# Changing a minibinder against a glycoside hydrolase

The binder covers a surface of loops, strands and a little helix, where tryptophans, prolines and a phenylalanine lie among polar and acidic side chains. This surface belongs to a Verrucomicrobiota glycoside hydrolase, of which the sequence may be a single domain. Every structure and binding outcome here is computed, and none is measured.

Target: MKKNITRETNQQSAAGDQLLTSPVRFEFESATAKAVGVAGTFNEWDPSVAGMHPDGEGRWVRELILPPGTYEYRFVVDGEWADDPRAIESTENPFGGRNAVLKVAAPTCDR

Starting binder: NEEFSERNDRKARRTLRRIRRFLEKHPKKSYSLLKQAKSALKFLPSNVSKKVKKEIKKLLRKVREAIREARQ

Predicted complex (target, then binder):
């Protein structure tokens, strides 16, 4: 059993309500891309509704709040589909690439 | 410099070939994969040959028909 006096209460308060939402973060590295989107089962494979934002270091990022479930996705980079090279789980698609598989767990309270 | 038309045309023809094969090989097609194919066709570049533009339209019609059938 851990025991702490309230020395770091300030930092705990700064973290606020982040635990109430579990956004999924998508990242793609490209220093040359002019537009990146993420498309998957969650947006009917339409990259125009989930554009990503440059992070200033050759990275593109997007956070989405997704209900618990299993999703598949790919990136679209300047109008060309691209795999997520960091995907741990993926499935072959018939279009010459792989769809990344993303599993969003339900929050657990008490069993 | 006209390389963008030839390169884009070659990429589009490759995409068309893959989607056509997908439609022919899989009589029972996943709704999700059909939507992915539709999106891949809709977002191909427009600086391609007239023949490829025609094939894109033709294949889009087939994919849309397959989507309607998968909804039943």
């Amino acid at each position: 059993m851990k025991k702490n006096i309230t020395r770091e209460t300030n930092q705990q308060s700064a973290a606020g309500d982040q635990l109430l939402t579990s956004p999924v973060r998508f990242e793609f590295e490209s220093a040359t891309a002019k537009a990146v989107g993420v498309a998957g089962t969650f947006n009917e494979w339409d990259p125009s509704v989930a554009g990503m934002h440059p992070d200033g270091e050759g990275r593109w990022v997007r956070e989405l709040i997704l209900p618990p479930g299993t999703y598949e996705y790919r990136f679209v980079v300047d109008g060309e589909w691209a795999d997520d090279p960091r995907a741990i789980e993926s499935t072959e698609n018939p279009f010459g690439g792989r769809n990344a598989v993303l599993k969003v767990a339900a929050p657990t309270c008490d069993r | 410099n006209e390389e963008f038309s030839e390169r884009n045309d070659r990429k589009a023809r490759r995409t068309l070939r893959r989607i056509r094969r997908f439609l022919e090989k899989h009589p029972k097609k996943s709704y999700s994969l059909l939507k992915q194919a539709k999106s891949a066709l809709k977002f191909l570049p427009s600086n391609v040959s007239k023949k490829v533009k025609k094939e894109i339209k033709k294949l889009l019609r087939k994919v849309r028909e397959a989507i309607r059938e998968a909804r039943q």

The binder has 72 residues and meets the target with two helices. All changes are in the binder, and each mutant is built on and compared with the running best, initially the starting design.

## 1. Ser39Phe

Ser39, in helix 2, lies against the target's Trp45 and Trp81 and hydrogen-bonds to the Trp45 backbone. Is Ser39Phe predicted to bind worse?

Yes, worse. The model finds no reliable placement for it. Phenylalanine lacks the hydroxyl for that bond and may also crowd the tryptophans.

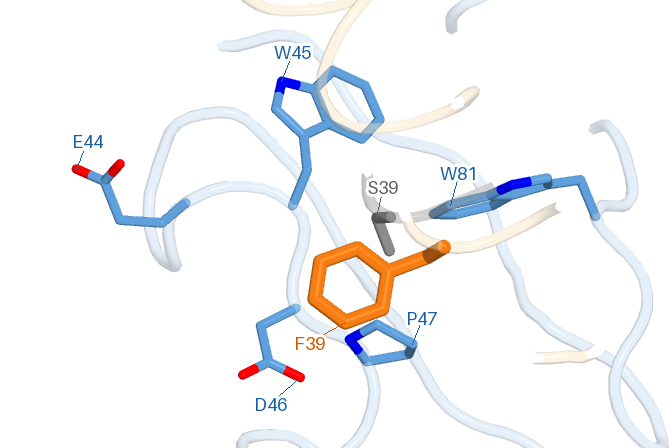
Ser39Phe near Trp45 and Trp81, with the old side chain gray, the new one orange and target residues blue. These views use one predicted model apiece and draw its polar contacts as dashes; the text follows the consensus of the predictions, so the two can differ.

## 2. Ser39Leu

Ser39Leu replaces the same serine, between the target's Trp45 and Trp81, with a nonaromatic hydrophobe. How does its predicted affinity compare?

It falls short of the running best, and its docking is uncertain. Hydrophobic bulk apparently cannot replace a small hydrogen-bonding group here.

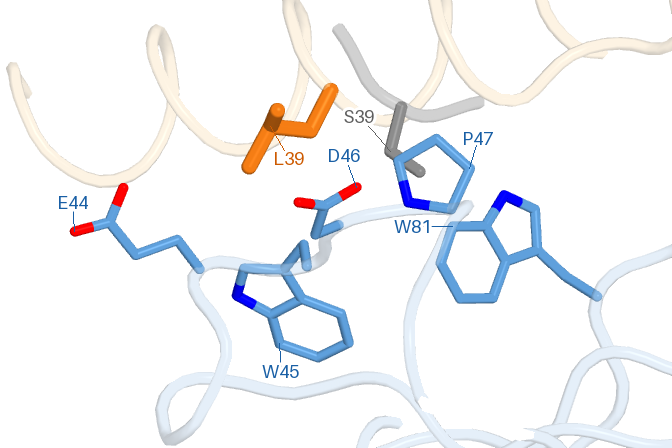
Ser39Leu beside the target's Trp45 and Trp81.

## 3. Gln36Arg

Gln36, in helix 2, contacts the target's Trp45 and Phe95 and hydrogen-bonds to its Asn99. How does predicted binding shift, if at all, with Gln36Arg?

It shifts downward, leaving no trustworthy arrangement. Long, charged arginine may be unable to reproduce the neutral amide's fit.

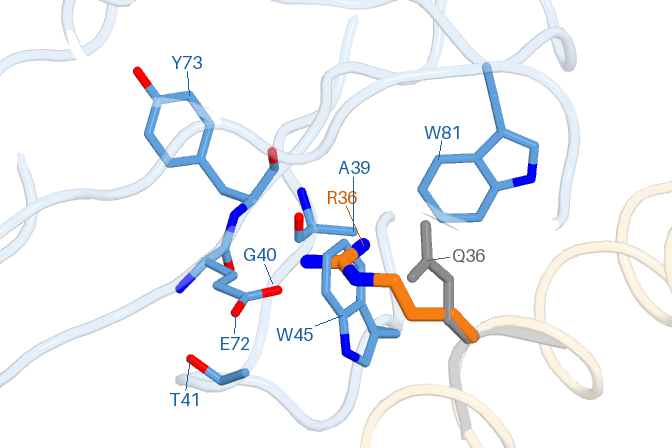
Gln36Arg laid onto the earlier design's pose, near the target's Thr41, Trp45 and Trp81.

## 4. Phe22Trp

Phe22, in helix 1, rests on the target's Pro94 and Phe95. Is Phe22Trp expected to bind worse?

No, about equally, and the running best stays. Tryptophan touches the same residues, so its larger ring seems tolerated without adding anything.

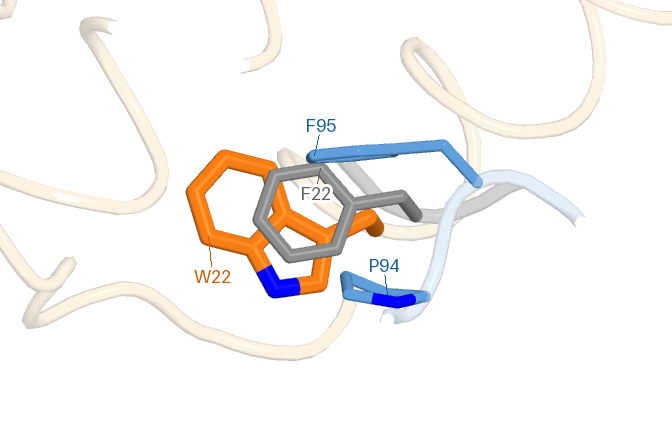
Phe22Trp beside the target's Pro94 and Phe95.

## 5. Ala37Trp

Ala37, in helix 2, touches the target's Phe95. How does Ala37Trp compare in modelled affinity?

It falls far short, with no dependable docking. A space that suits a methyl group probably cannot hold an indole ring.

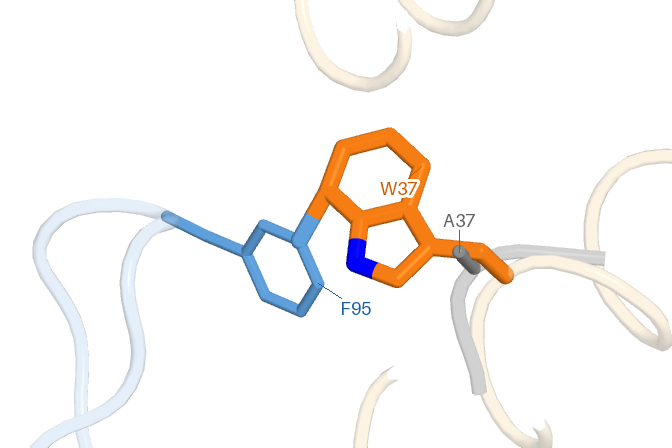
Ala37Trp beside the target's Phe95.

## 6. Phe43Gly

Phe43, in helix 2, leans on the target's Pro47. Does Phe43Gly shift predicted binding?

It shifts sharply downward, and the binder's position becomes unclear. Glycine removes the hydrophobic contact and may also loosen the helix.

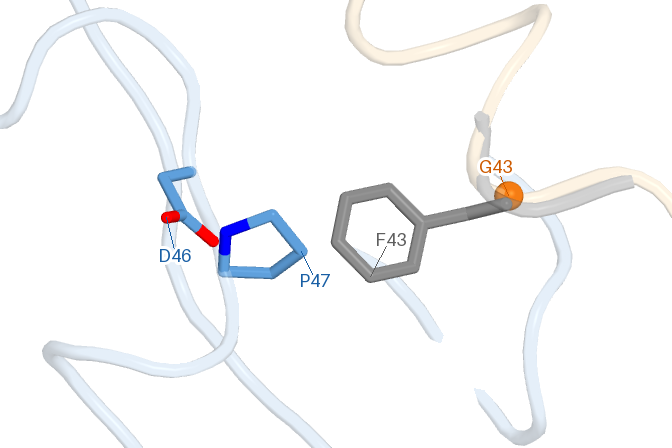
Phe43Gly laid onto the earlier design's pose, near the target's Asp46 and Pro47.

## 7. Thr15Met

Thr15, in helix 1, has no consistent contact with the target. Is Thr15Met predicted to bind worse?

No, better, and it becomes the running best. Methionine reaches the target's Phe95. Its flexible, nonpolar chain likely covers ring surface that threonine is too short to reach.

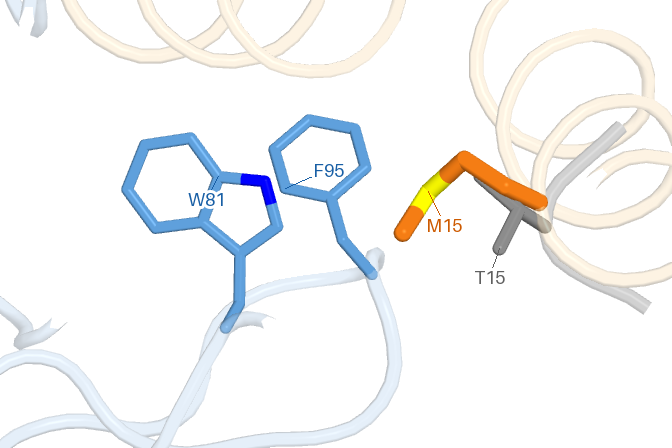
Thr15Met with the target's Trp81 and Phe95.

## 8. Ala37Asp

Ala37Asp puts an acid in place of the methyl group touching the target's Phe95. How does its expected affinity compare?

It falls far below the running best and cannot be placed with confidence. Burying charge against an aromatic ring is probably costly. Together with the tryptophan result, this suggests a small, nonpolar site.

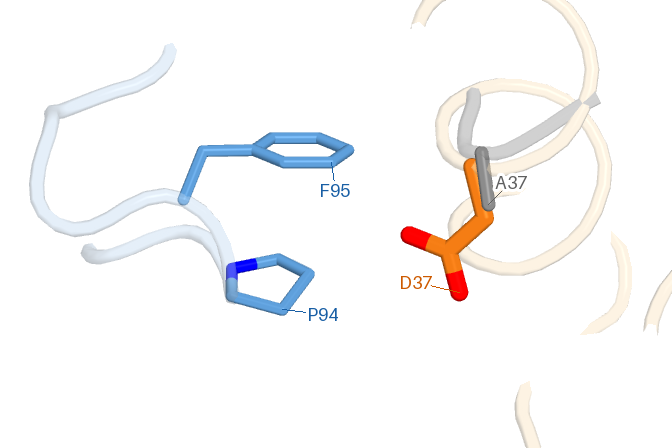
Ala37Asp near the target's Pro94 and Phe95.

## 9. Arg18Phe and Gln36Val

Arg18, in helix 1, contacts the target's Phe95 and Gly96, while Gln36 touches Trp45 and Phe95 and bonds to Asn99. How does computed binding shift with Arg18Phe plus Gln36Val?

It drops steeply, and no reliable complex emerges. Valine cannot make glutamine's hydrogen bond, but either change could be responsible.

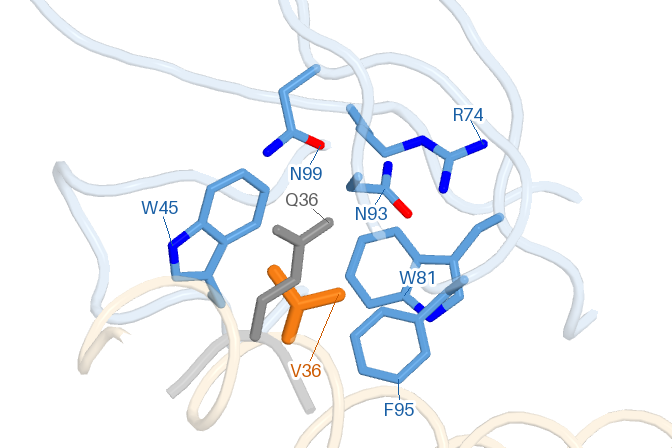
Gln36Val among the target's Trp45, Phe95 and Asn99.

## 10. Phe22Thr

Phe22Thr replaces the ring covering the target's Pro94 and Phe95. Is this mutant predicted to bind worse?

Yes, far worse, with its placement unresolved. Short, polar threonine probably leaves that nonpolar loop uncovered.

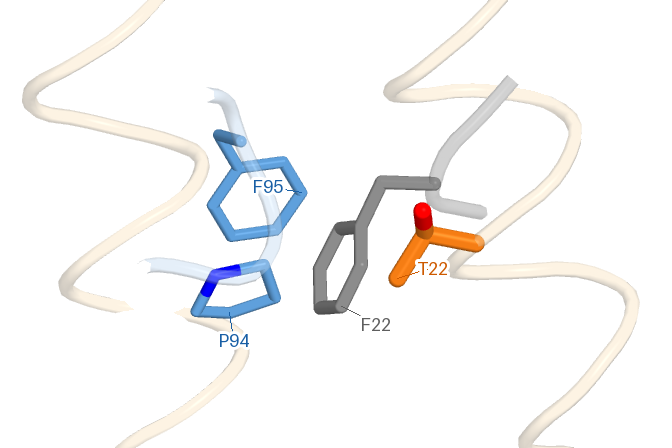
Phe22Thr beside the target's Pro94 and Phe95.

## 11. Ser32Leu and Ser39Ile

In the running best, helix 2's Ser32 only grazes the target's Thr41 and Trp45, while Ser39 bonds to the Trp45 backbone. How does Ser32Leu with Ser39Ile compare in predicted affinity?

It falls far short and has no convincing docked position. Losing the Ser39 hydroxyl fits the earlier results, though Leu32 may contribute too.

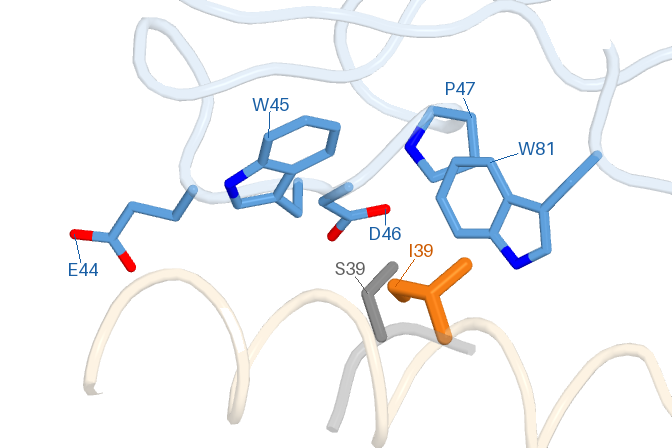
Ser39Ile beside the target's Trp45 and Trp81.

## 12. Arg18Ile and Ser39Ala

Arg18 lies on the target's Phe95 and Gly96, and Ser39 bonds to its Trp45 backbone. Does Arg18Ile with Ser39Ala shift modelled binding?

It shifts far downward. Ile18 keeps Phe95 but loses Gly96, and Ala39 touches both tryptophans without the hydrogen bond. Alanine should cause no crowding, which hints that the hydroxyl itself matters, although the two changes cannot be separated.

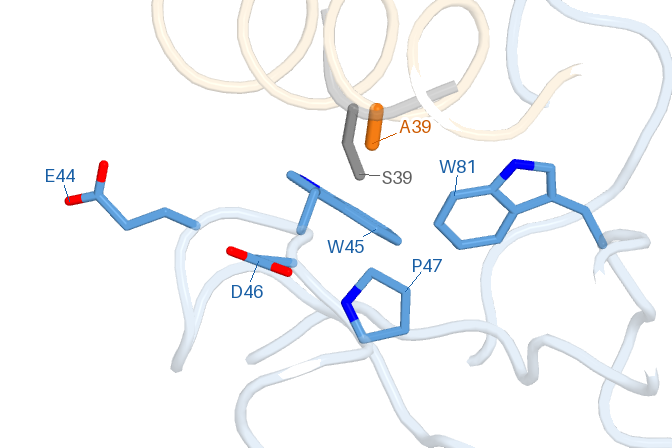
Ser39Ala beside the target's Trp45 and Trp81.

## 13. Ser32Pro

Ser32Pro alters the serine that brushes the target's Thr41 and Trp45. Is it expected to bind worse?

Yes, worse. Pro32 makes a backbone hydrogen bond to Trp45, so the contacts do not explain the loss. Proline's rigid ring may strain helix 2.

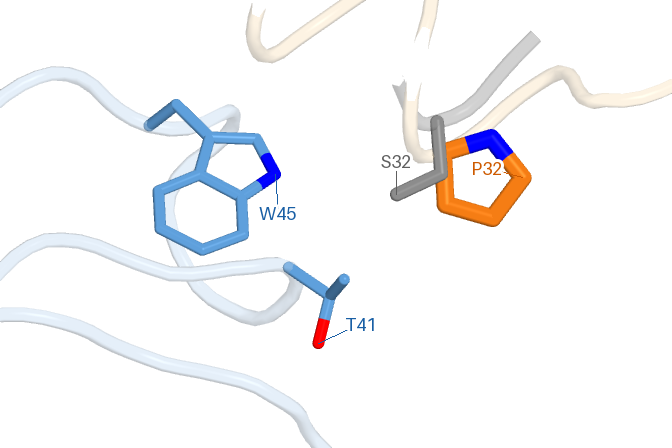
Ser32Pro near the target's Thr41 and Trp45.

## 14. Ala40Asn

Ala40, in helix 2, touches the target's Trp81. How does Ala40Asn compare in predicted affinity?

It outperforms the running best and replaces it. Asparagine touches the same tryptophan, so the contacts alone leave the gain unexplained. Its amide may fit more closely and offer the indole a polar partner.

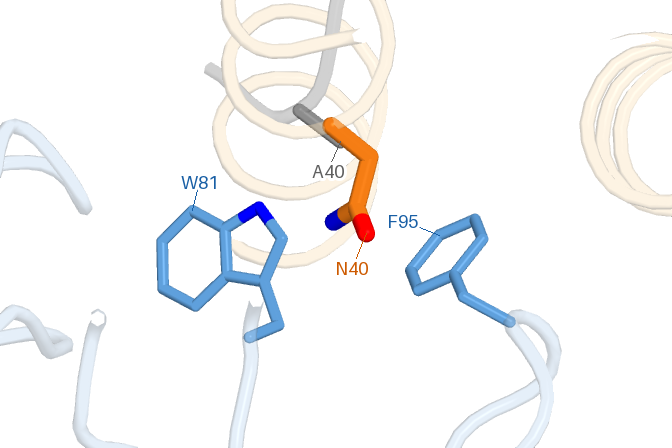
Ala40Asn with the target's Trp81 and Phe95.

## 15. Phe43Tyr

Phe43Tyr adds a hydroxyl to the ring resting on the target's Pro47. How does computed binding shift, if at all?

It hardly moves, and the change is not kept. Tyrosine retains the Pro47 contact, and its hydroxyl appears to gain nothing.

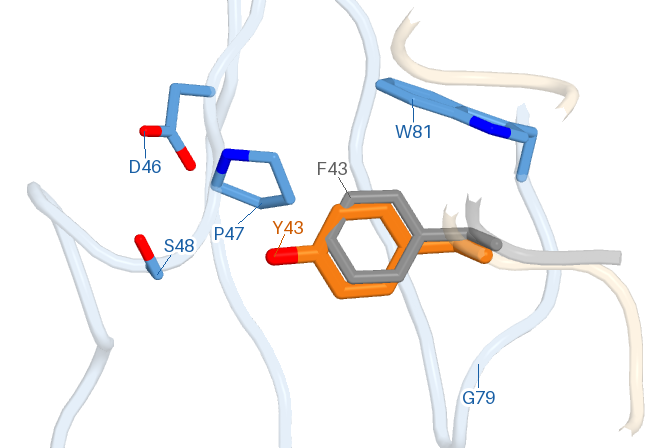
Phe43Tyr near the target's Pro47, Gly79 and Trp81.

## 16. Ile19Val and Phe43Leu

Ile19, in helix 1, contacts the target's Phe95, and Phe43 contacts its Pro47. Is Ile19Val with Phe43Leu predicted to bind worse?

No, better, and both changes are carried forward. Val19 still touches Phe95, while Leu43 leaves Pro47 for the target's Val76, Gly79 and Trp81. Leucine may fit that hydrophobic patch better than a flat ring, but neither change is tested alone.

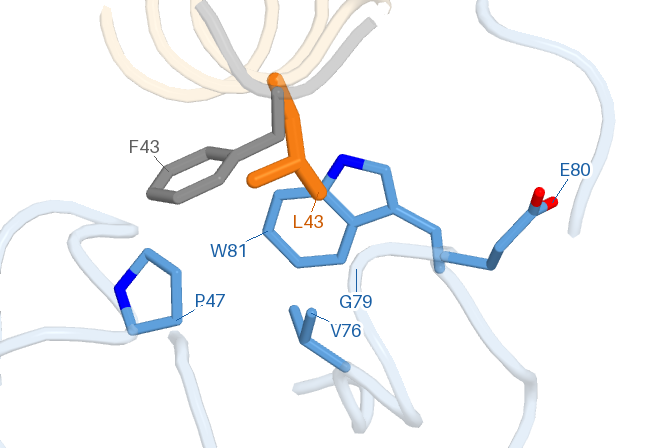
Phe43Leu among the target's Pro47, Val76, Gly79 and Trp81.

## 17. Gln36Met

Gln36Met replaces the amide that lies by the target's Trp45 and Phe95 and bonds to its Asn99. How does its modelled affinity compare?

It falls short of the running best. Methionine touches all of these, plus the target's Arg74 and Asn93, but loses the hydrogen bond. Wider contact apparently does not compensate in this partly polar site.

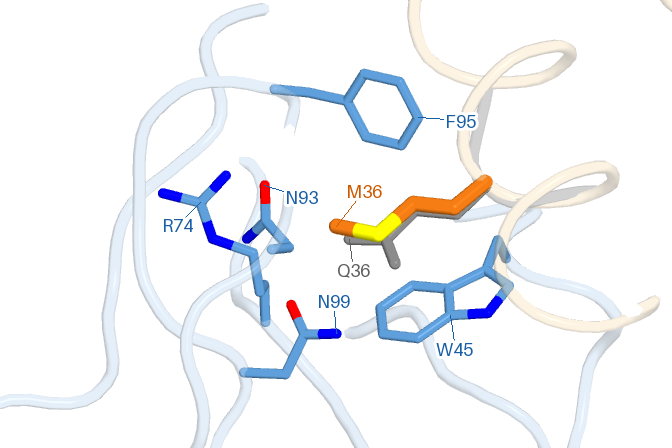
Gln36Met among the target's Trp45, Arg74, Asn93, Phe95 and Asn99.

## 18. Lys11Arg and Phe22Met

Lys11, in helix 1, forms a salt bridge with the target's Glu80, and Phe22 covers its Pro94 and Phe95. Does Lys11Arg with Phe22Met shift predicted binding?

It stays about level, so neither change is kept. Arg11 preserves the bridge and lies against Glu80, Met22 keeps phenylalanine's partners, and the binder's Leu33 gains contact with Phe95. Both replacements seem to serve the old roles, though opposing effects could cancel.

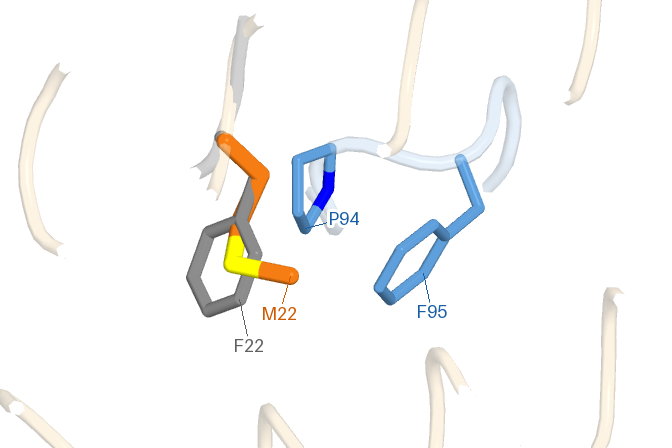
Phe22Met beside the target's Pro94 and Phe95.

## What this target wants

The best design is mutant 16, carrying Thr15Met, Ile19Val, Ala40Asn and Phe43Leu. It is predicted to bind far better than the start, with a confidently modelled interface.

Final binder: NEEFSERNDRKARRMLRRVRRFLEKHPKKSYSLLKQAKSNLKLLPSNVSKKVKKEIKKLLRKVREAIREARQ

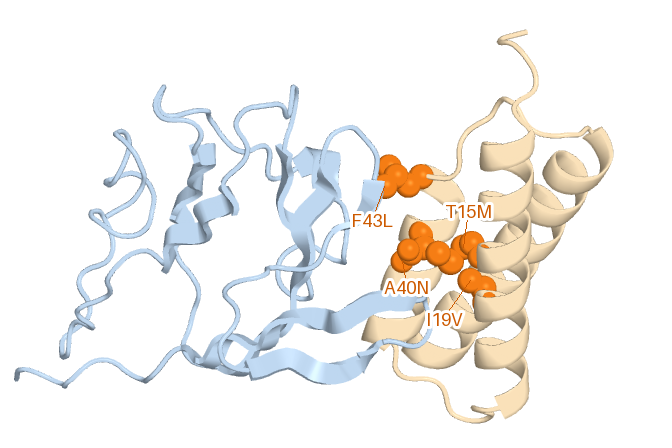
The final complex, with the target pale blue, the binder pale orange and side chains that differ from the start as orange spheres.

The predictions favor enclosing the target's Pro94–Phe95 loop. The binder's Met15, Arg18, Val19, Phe22, Leu33 and Ala37 do this with largely nonpolar contacts. Position 15 benefits from hydrophobic reach, 22 seems to need a sizable nonpolar side chain, and 37 does best as alanine.

Around the target's tryptophans, they favor compact polar side chains on the binder. Ser39 bonds to the Trp45 backbone and Gln36 to Asn99. In the final model, Ser32 also bonds to Trp45, and Asn40 bonds to Trp81 while touching Phe95. Position 43 suits a hydrophobe, with leucine in the best design. The binder's Lys11 and Lys35 form salt bridges with the target's Glu80 and Glu44, though neither is tested alone.

The predictions disfavor hydrophobic replacements for Ser39 or Gln36, arginine at 36, bulk or negative charge at 37, threonine at 22, glycine at 43 and proline at 32. Added nonpolar contact looks most useful where it costs no existing hydrogen bond.